Side-chain replacements in a nanobody directed at a Meloidogyne helical protein

An arginine projects from the middle of a helical face of the target, a No apical meristem-associated C-terminal domain-containing protein from Meloidogyne (possibly a single domain of it). Its charged tip can pair with an acid, while its long stem offers a surface to nonpolar side chains. The binder is a 124-residue nanobody.

Target sequence: MEKALDHKLRNLKKRQQRLLQLKADNDSGEIKLDSKQIEALSKLDEIKLQIDSIEELQKLNVKQFKDYKKEMKAYERQRNKMDVGGS

Starting nanobody: QVQLVESGGGLVQAGGSLKVSCAASGRTVSSYAMAWFRQAPGKEREFVSGIYSGSSTYYADSVKGRFTISRDNTKNTVSLQMDSLKPEDTAVYYCAADRYPDIWTIRPQFYDYWGQGTQVTVSS

Modelled complex:
């Protein structure tokens, strides 16, 4: 899962960089866009949303793993108290 | 992965014609946006011409009307016919492949695969 998300994120960022450069080249007058490039540029907002969603999923996975470790330490500490206090 | 090998460079007099070719191996040229770039001594590599899906073509203003790009999917080659050559066309010509065949760009950093180049020299 982590490698697949990283791979997808890299590809989306490369596509975003390509489209941003294409827009800059057109704005400067260095190129004139064709209909396929105009359609591709119309998807910049969608690409940004996909990037943001994947980055949020990566943050969530890290948080869930940290929360699990915290709960396991608390459980082990509580269990050690019962072992010492048991009579 | 694709390997690109250019051929057909040489010495030609101004006003003459020359055809350079790019043979691809590993994958078909139709899987890529194919382009020619050139680099003269002391200059940056510059876009010359490209061909993408549907045989759509694009030319730099400096070569428009004189150069013709073509693709032969049977031979897996891309060619550049150069007519009315000028001394300013003297450069090493590079074949390049971009894995996004539907979107062309003049920027060399977006091309994933490059040939080693073929020298074209136009004498006055």
């Amino acid at each position: 899962m982590e490698k697949a998300l990283d791979h997808k994120l890299r590809n989306l960022k490369k596509r975003q960089q390509r489209l941003l450069q294409l827009k800059a080249d057109n704005d400067s007058g260095e190129i004139k866009l064709d209909s396929k490039q105009i359609e591709a540029l119309s998807k910049l907002d969608e690409i940004k949303l996909q990037i943001d969603s994947i980055e949020e999923l990566q943050k969530l996975n890290v948080k869930q793993f940290k929360d699990y470790k915290k709960e396991m330490k608390a459980y082990e500490r509580q269990r050690n108290k019962m072992d010492v206090g048991g009579s | 992965q694709v390997q690109l090998v250019e051929s057909g460079g040489g010495l030609v007099q101004a006003g003459g014609s020359l055809k350079v070719s790019c043979a691809a191996s590993g994958r078909t040229v139709s899987s890529y946006a194919m382009a020619w770039f050139r680099q003269a001594p002391g200059k940056e590599r510059e876009f010359v011409s490209g061909i993408y899906s549907g045989s759509s073509t694009y030319y730099a203003d400096s070569v428009k009307g004189r150069f013709t790009i073509s693709r032969d999917n049977t031979k897996n080659t891309v060619s550049l016919q150069m007519d009315s050559l000028k001394p300013e066309d003297t450069a090493v010509y590079y074949c390049a492949a971009d894995r996004y065949p539907d979107i062309w760009t003049i920027r060399p950093q977006f091309y994933d695969y490059w040939g080693q180049g073929t020298q074209v020299t136009v004498s006055s």

All structures and all effects of sequence changes described here come from computation, not measurement. Residues are numbered sequentially along each chain, without an antibody numbering scheme.

The arginine is target Arg18, and in the starting model the nanobody's CDR3 loop meets it with Asp98, Tyr100 and Phe110. Further along CDR3, Trp104 and Ile106 rest against target Ile31, and Arg107 pairs with target Asp25 and Glu30. Each mutant is built from and compared with the parent sequence, meaning the best design at that point.

(1) Mutant D102P has lower predicted affinity than the parent sequence. Asp102, in CDR3, only grazes target Lys36, and the mutant cannot be placed reliably on the target. Proline removes a negative charge near a basic surface and restricts the backbone, either of which could matter.

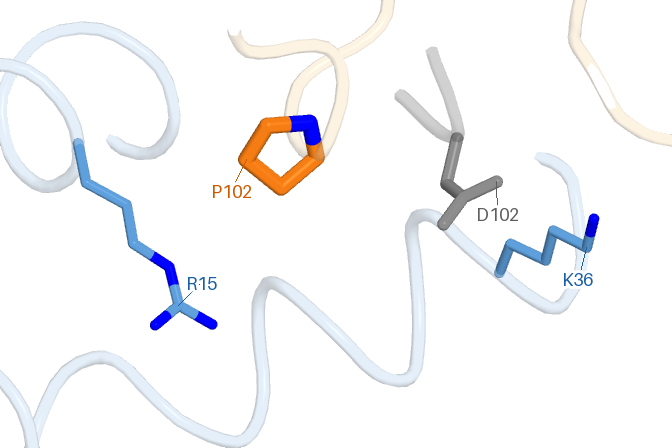
D102P overlaid on the parent pose near target Arg15 and Lys36, with the old side chain gray, the new one orange and target residues blue. These views use one predicted model apiece and draw its polar contacts as dashes; the text follows the consensus of the predictions, so the two can differ.

(2) D102L gives a predicted loss of affinity, again without a dependable binding geometry. Leucine lacks the backbone restriction of proline, so the simplest inference from both mutants is that the aspartate itself is useful, despite its slight direct contact. Asp102 stays.

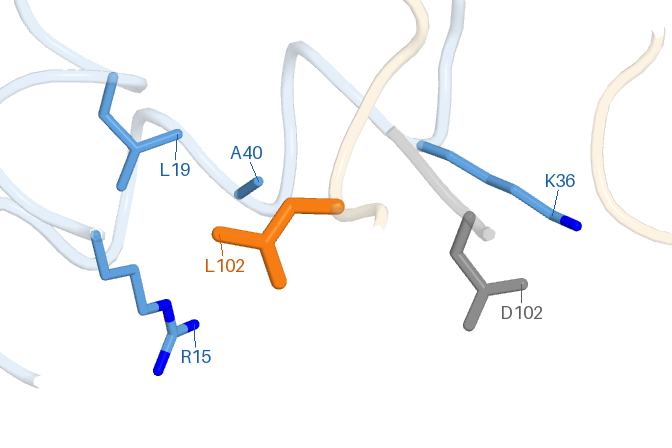
D102L overlaid on the parent pose, with target Arg15, Leu19, Lys36 and Ala40.

(3) When F110Y is applied, binding is expected to weaken. Phe110 lies against target Gln17, Arg18 and Gln21, and a backbone hydrogen bond links it to Arg18. The mutant's placement is uncertain, but the added hydroxyl may be too bulky or too polar for this spot along the helix.

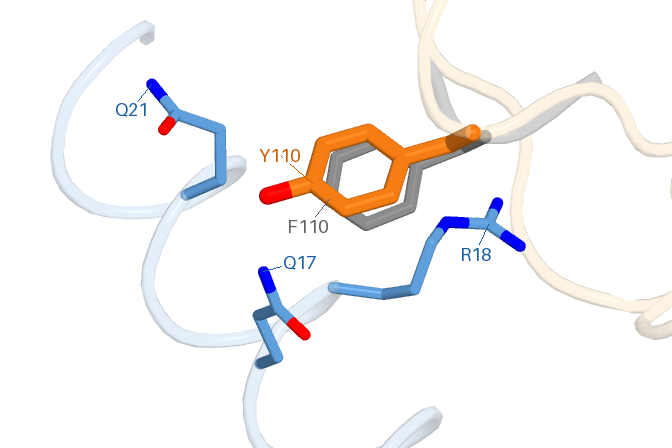
F110Y beside target Gln17, Arg18 and Gln21.

(4) Once D98S/Y100L is made, the modelled interaction is undermined. Both positions face target Arg18, Asp98 through a salt bridge and Tyr100 through its ring. Serine has no charge and leucine no flat aromatic face, and no convincing complex emerges. The share of each replacement in the loss is unknown.

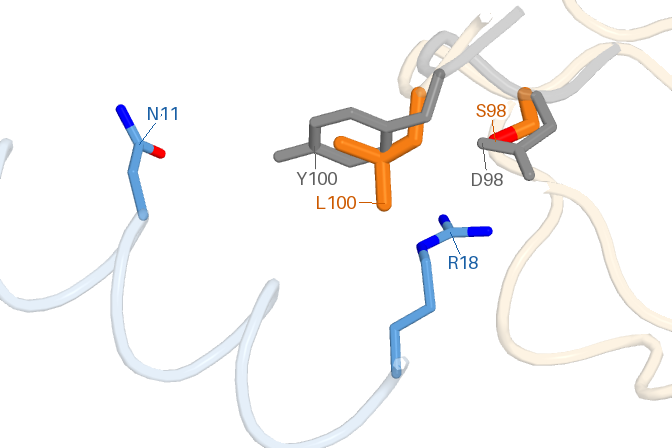
D98S/Y100L overlaid on the parent pose, with target Asn11 and Arg18.

(5) Predicted affinity is lower for D98Y/T105I than for the parent sequence. Tyrosine cannot reproduce the salt bridge from Asp98 to target Arg18, while isoleucine replaces a threonine that only brushes that arginine. The new contacts are unresolved. Loss of the acid, shared with mutant 4, is a plausible but unisolated cause.

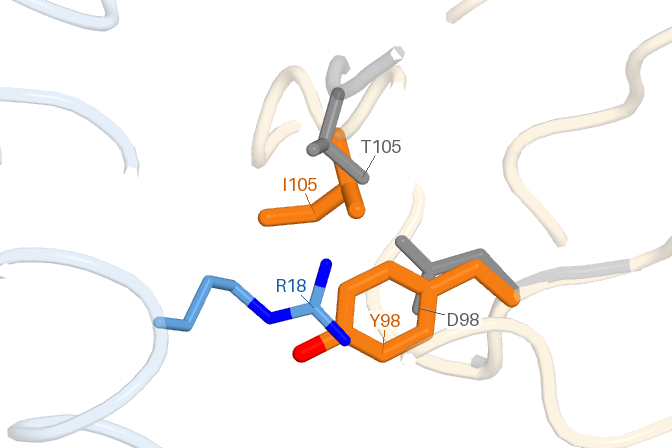
D98Y/T105I overlaid on the parent pose, with target Arg18.

(6) Y100F/Q109R gives a predicted gain in affinity. Tyr100 lay against target Arg18, whereas Phe100, without the hydroxyl, also reaches Asn11 and Lys14. Arg109 forms a hydrogen bond to target Gln21, which Gln109 scarcely reached. Elsewhere, Asp98 settles against Arg18, and target Arg15 gains a salt bridge from Asp102 and nonpolar contact from Ile103. Some hydrogen bonds are lost, from Ser53 to target Lys36 and from Trp104 to target Asp34 and, through the backbone, Gln37. The loop appears to favor the basic helix more, although neither replacement can be credited alone. Both enter the parent sequence.

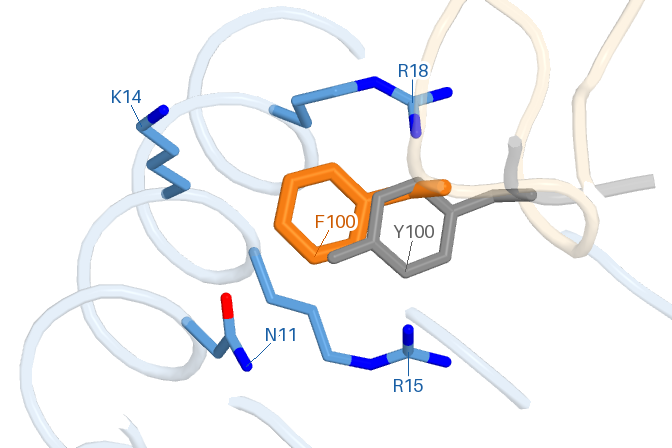
Y100F with target Asn11, Lys14, Arg15 and Arg18.

(7) With T105D/F110S, binding should weaken greatly. Thr105 has no consistent target contact in this parent, but Phe110 covers target Gln17, Arg18 and Gln21. The mutant has no reliable pose. Serine probably leaves that surface uncovered, and the new charge at 105 may add a penalty of its own.

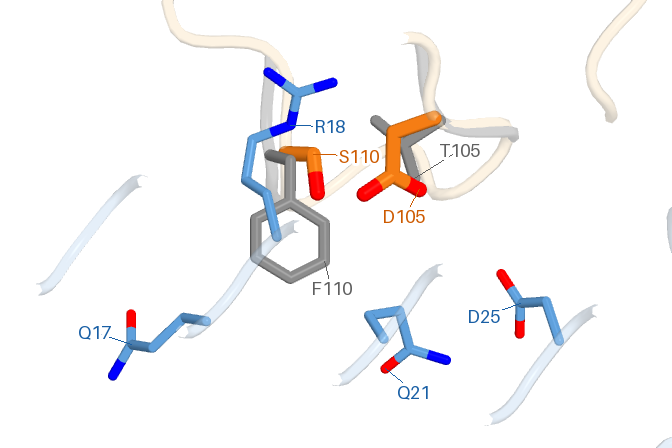
T105D/F110S overlaid on the parent pose, with target Gln17, Arg18, Gln21 and Asp25.

(8) G54D undermines the predicted interaction. Gly54, in CDR2, sits at the edge of contact with target Lys36, so an aspartate might seem a natural partner, yet no trustworthy complex results. The contacts do not explain this; the turn may need the backbone freedom of glycine.

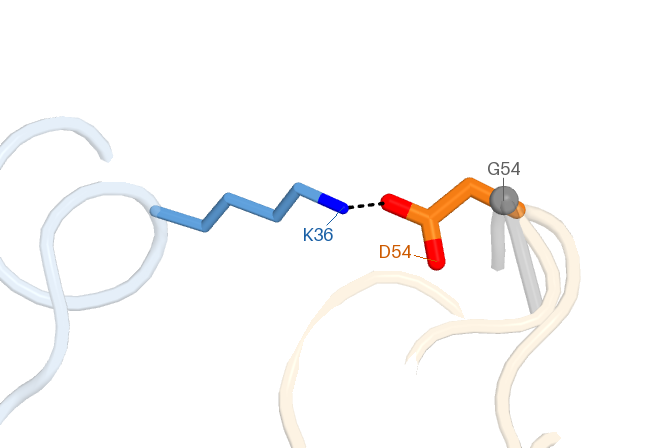
G54D near target Lys36.

(9) R107S/F110L has far lower predicted affinity than the parent sequence. Arg107 lies along target Gln21 and forms salt bridges with Asp25 and Glu30, which serine cannot do. Leucine keeps position 110 nonpolar but offers less surface to target Gln17, Arg18 and Gln21. With no settled pose, this mutant alone cannot separate the two effects.

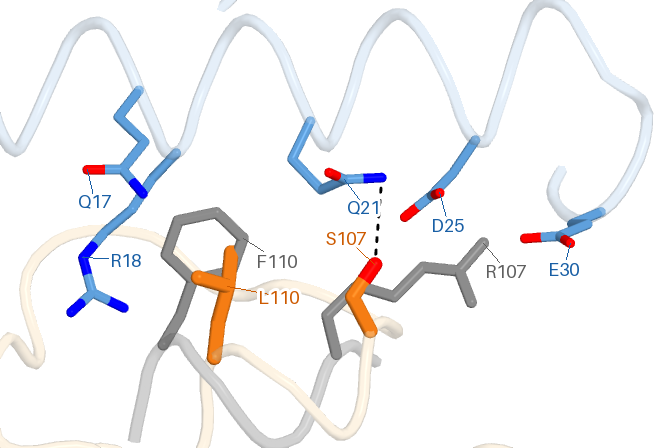
R107S/F110L with target Gln17, Arg18, Gln21, Asp25 and Glu30.

(10) I103W brings a large predicted loss of affinity. Ile103 nestles among target Arg15, Arg18 and Leu19, contributing a compact hydrocarbon side chain. The tryptophan mutant finds no clear placement, suggesting that its rigid double ring is too large for this space.

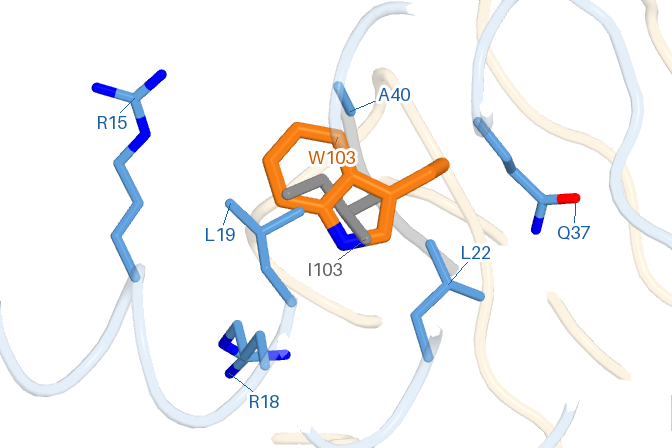
I103W with target Arg15, Arg18, Leu19, Leu22, Gln37 and Ala40.

(11) When F100R is applied, binding is expected to weaken sharply. Phe100 spans target Asn11, Lys14 and Arg18, where an aromatic ring can lie against long basic side chains. Arginine brings another positive charge to that patch, and repulsion is a likely reason that no stable arrangement is predicted.

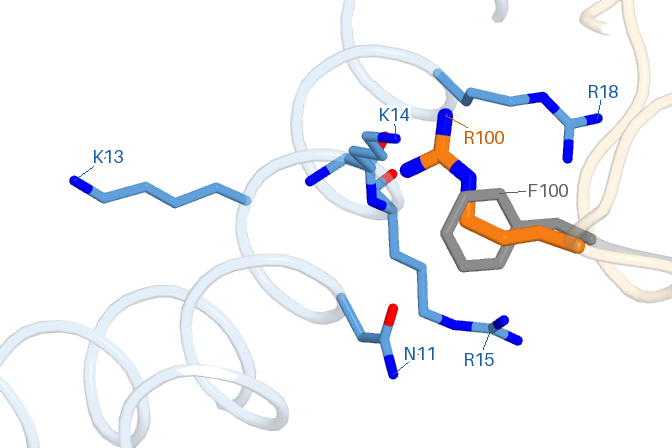
F100R overlaid on the parent pose, with target Asn11, Lys13, Lys14, Arg15 and Arg18.

(12) Once T28S/F110L is made, the modelled interaction is strengthened. Position 28, in CDR1, makes no lasting target contact before or after. Leu110 keeps target Gln17 and Gln21 but lies less against Arg18 in this model. Asp98 also loses its close packing with Arg18, while Trp104 regains its backbone hydrogen bond to target Gln37. These contacts do not clearly explain the gain, nor do they exclude an indirect effect of Ser28. Since leucine is acceptable here, R107S becomes the likelier cause of the loss in mutant 9. Both replacements are carried forward.

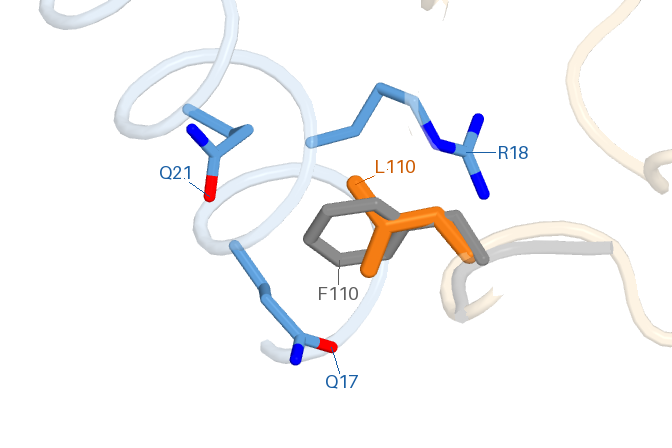
F110L beside target Gln17, Arg18 and Gln21.

(13) W104I has higher predicted affinity than the parent sequence. Trp104 rested against target Ile31 and Gln37; isoleucine gives up that packing but keeps the backbone hydrogen bond to Gln37. In CDR2, Tyr52 now hydrogen-bonds to target Asp34 and lies against Lys36. Ser56 trades its hydrogen bond to Lys36 for packing, and a backbone hydrogen bond between Asp102 and target Gln37 disappears. The smaller side chain seems to let CDR2 seat more closely. Ile104 joins the parent sequence.

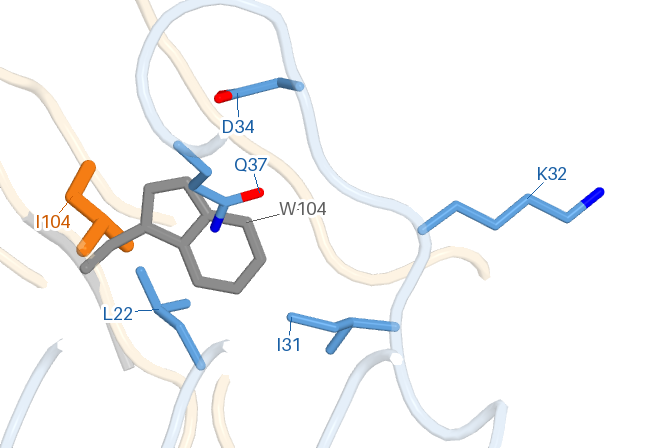
W104I with target Leu22, Ile31, Lys32, Asp34 and Gln37.

(14) D98R gives a large predicted loss of affinity. The replacement turns the salt-bridge partner of target Arg18 into a like charge, and the complex becomes ill defined. As a single replacement, it supports the inference from mutants 4 and 5 that position 98 needs its acid.

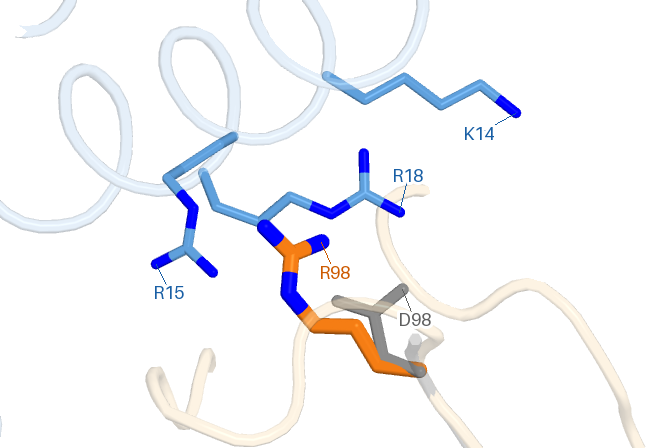
D98R overlaid on the parent pose, with target Lys14, Arg15 and Arg18.

(15) With F100D/R107K, binding should weaken markedly. Phe100 now contacts target Asn11, Lys14, Arg15 and Arg18; aspartate complements the charge there but supplies little surface. Lysine keeps the charge of Arg107 but lacks the broad guanidinium group that engages target Asp25 and Glu30. No reliable pose is obtained, and either replacement could be responsible.

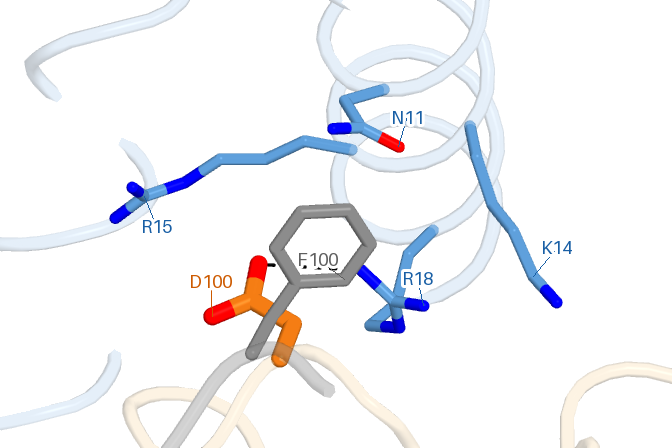
F100D with target Asn11, Lys14, Arg15 and Arg18.

(16) T105L/R109E undermines the predicted interaction, although the complex can still be modelled. Thr105 in this parent touches target Arg18 and Leu22, whereas the larger leucine keeps only Arg18. Glu109 loses the hydrogen bond that Arg109 made to target Gln21. CDR2 shifts as well: Tyr52 and Ser56 stop packing against target Lys36 and Tyr58 leaves Asp34, while Tyr52 reaches target Gln37, Tyr58 reaches Ile31 and Ser53 gains a backbone hydrogen bond to Lys36. The new contacts apparently do not compensate.

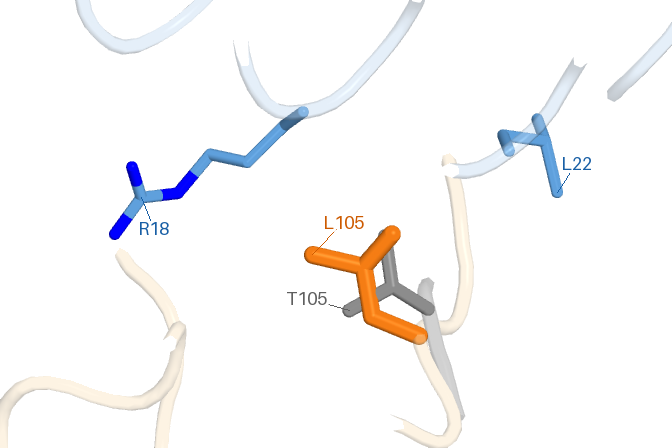
T105L with target Arg18 and Leu22.

(17) Predicted affinity is far lower for D102S/T105S than for the parent sequence. One serine removes the charge that pairs Asp102 with target Arg15. The other removes a methyl group from Thr105, which lies against target Arg18 and Leu22. The mutant's position is undetermined, and both losses may contribute.

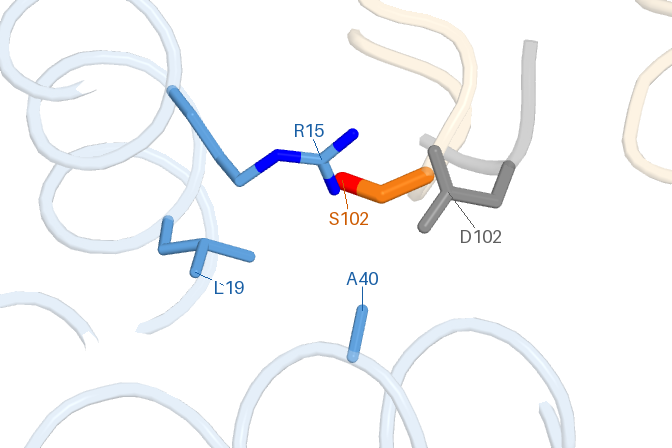
D102S overlaid on the parent pose, with target Arg15, Leu19 and Ala40.

(18) D102G/L110Y brings a large predicted loss of affinity, with no credible docking. Glycine cannot form the salt bridge to target Arg15. Tyrosine displaces a leucine that, in the current parent, lies against target Gln17, Arg18 and Gln21, with a backbone hydrogen bond to Arg18. Losing Asp102 and placing tyrosine at 110 were each unfavorable in earlier single mutants, so both are suspect.

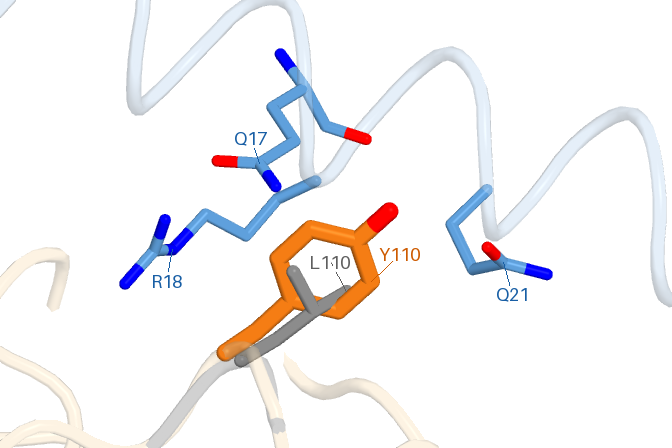
L110Y overlaid on the parent pose, with target Gln17, Arg18 and Gln21.

(19) When I104Y is applied, binding is expected to weaken substantially. Ile104 contributes a backbone hydrogen bond to target Gln37, while tyrosine instead lies against Ile31 and Gln37, much as tryptophan did. Meanwhile Tyr52 and Ser56 lose their packing with target Lys36, and Tyr58 with Asp34. Together with mutant 13, this suggests that an aromatic ring at 104 gains local contact at the expense of CDR2.

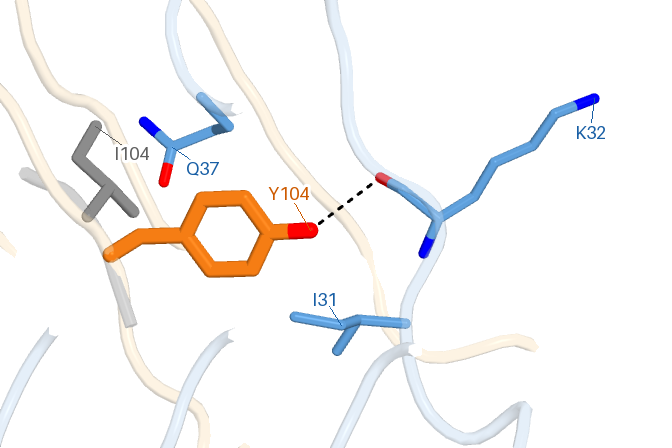
I104Y with target Ile31, Lys32 and Gln37.

The best design is mutant 13, which carries T28S/Y100F/W104I/Q109R/F110L relative to the start. Its predicted binding is far better than that of the starting nanobody, and its interface is modelled with moderate confidence.

Final nanobody: QVQLVESGGGLVQAGGSLKVSCAASGRSVSSYAMAWFRQAPGKEREFVSGIYSGSSTYYADSVKGRFTISRDNTKNTVSLQMDSLKPEDTAVYYCAADRFPDIITIRPRLYDYWGQGTQVTVSS

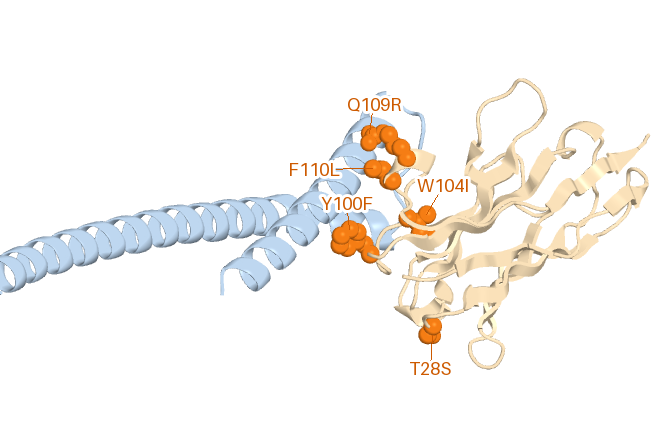
The whole final complex, with the target pale blue, the nanobody pale orange and side chains that differ from the start as orange spheres.

Against this target, the predictions favor a CDR3 that meets the basic helix with both acids and nonpolar side chains. Asp98 and Asp112 pair with target Arg18, and Asp102 with Arg15. Between the charges, the preferred residues are an uncharged ring at 100, a compact aliphatic side chain at 103, threonine at 105, and leucine or phenylalanine at 110. Toward the acidic end of the site, the models favor arginine at 107 for target Asp25 and Glu30, with Arg109 bonding to Gln21, though the replacements at 105, 107 and 109 were only tested in combination. Isoleucine at 104 appears to leave room for Tyr52, Ser56 and Tyr58 of CDR2 to engage target Asp34, Lys36 and Gln37.

The predictions disfavor removing the acid at 98 or 102, placing a charge at 100, aspartate at 54, tyrosine at 110, and large aromatic side chains at 103 or 104. Around target Ile31 and Gln37 in particular, they favor a side chain that lets both loops reach the target over one that makes more contact itself.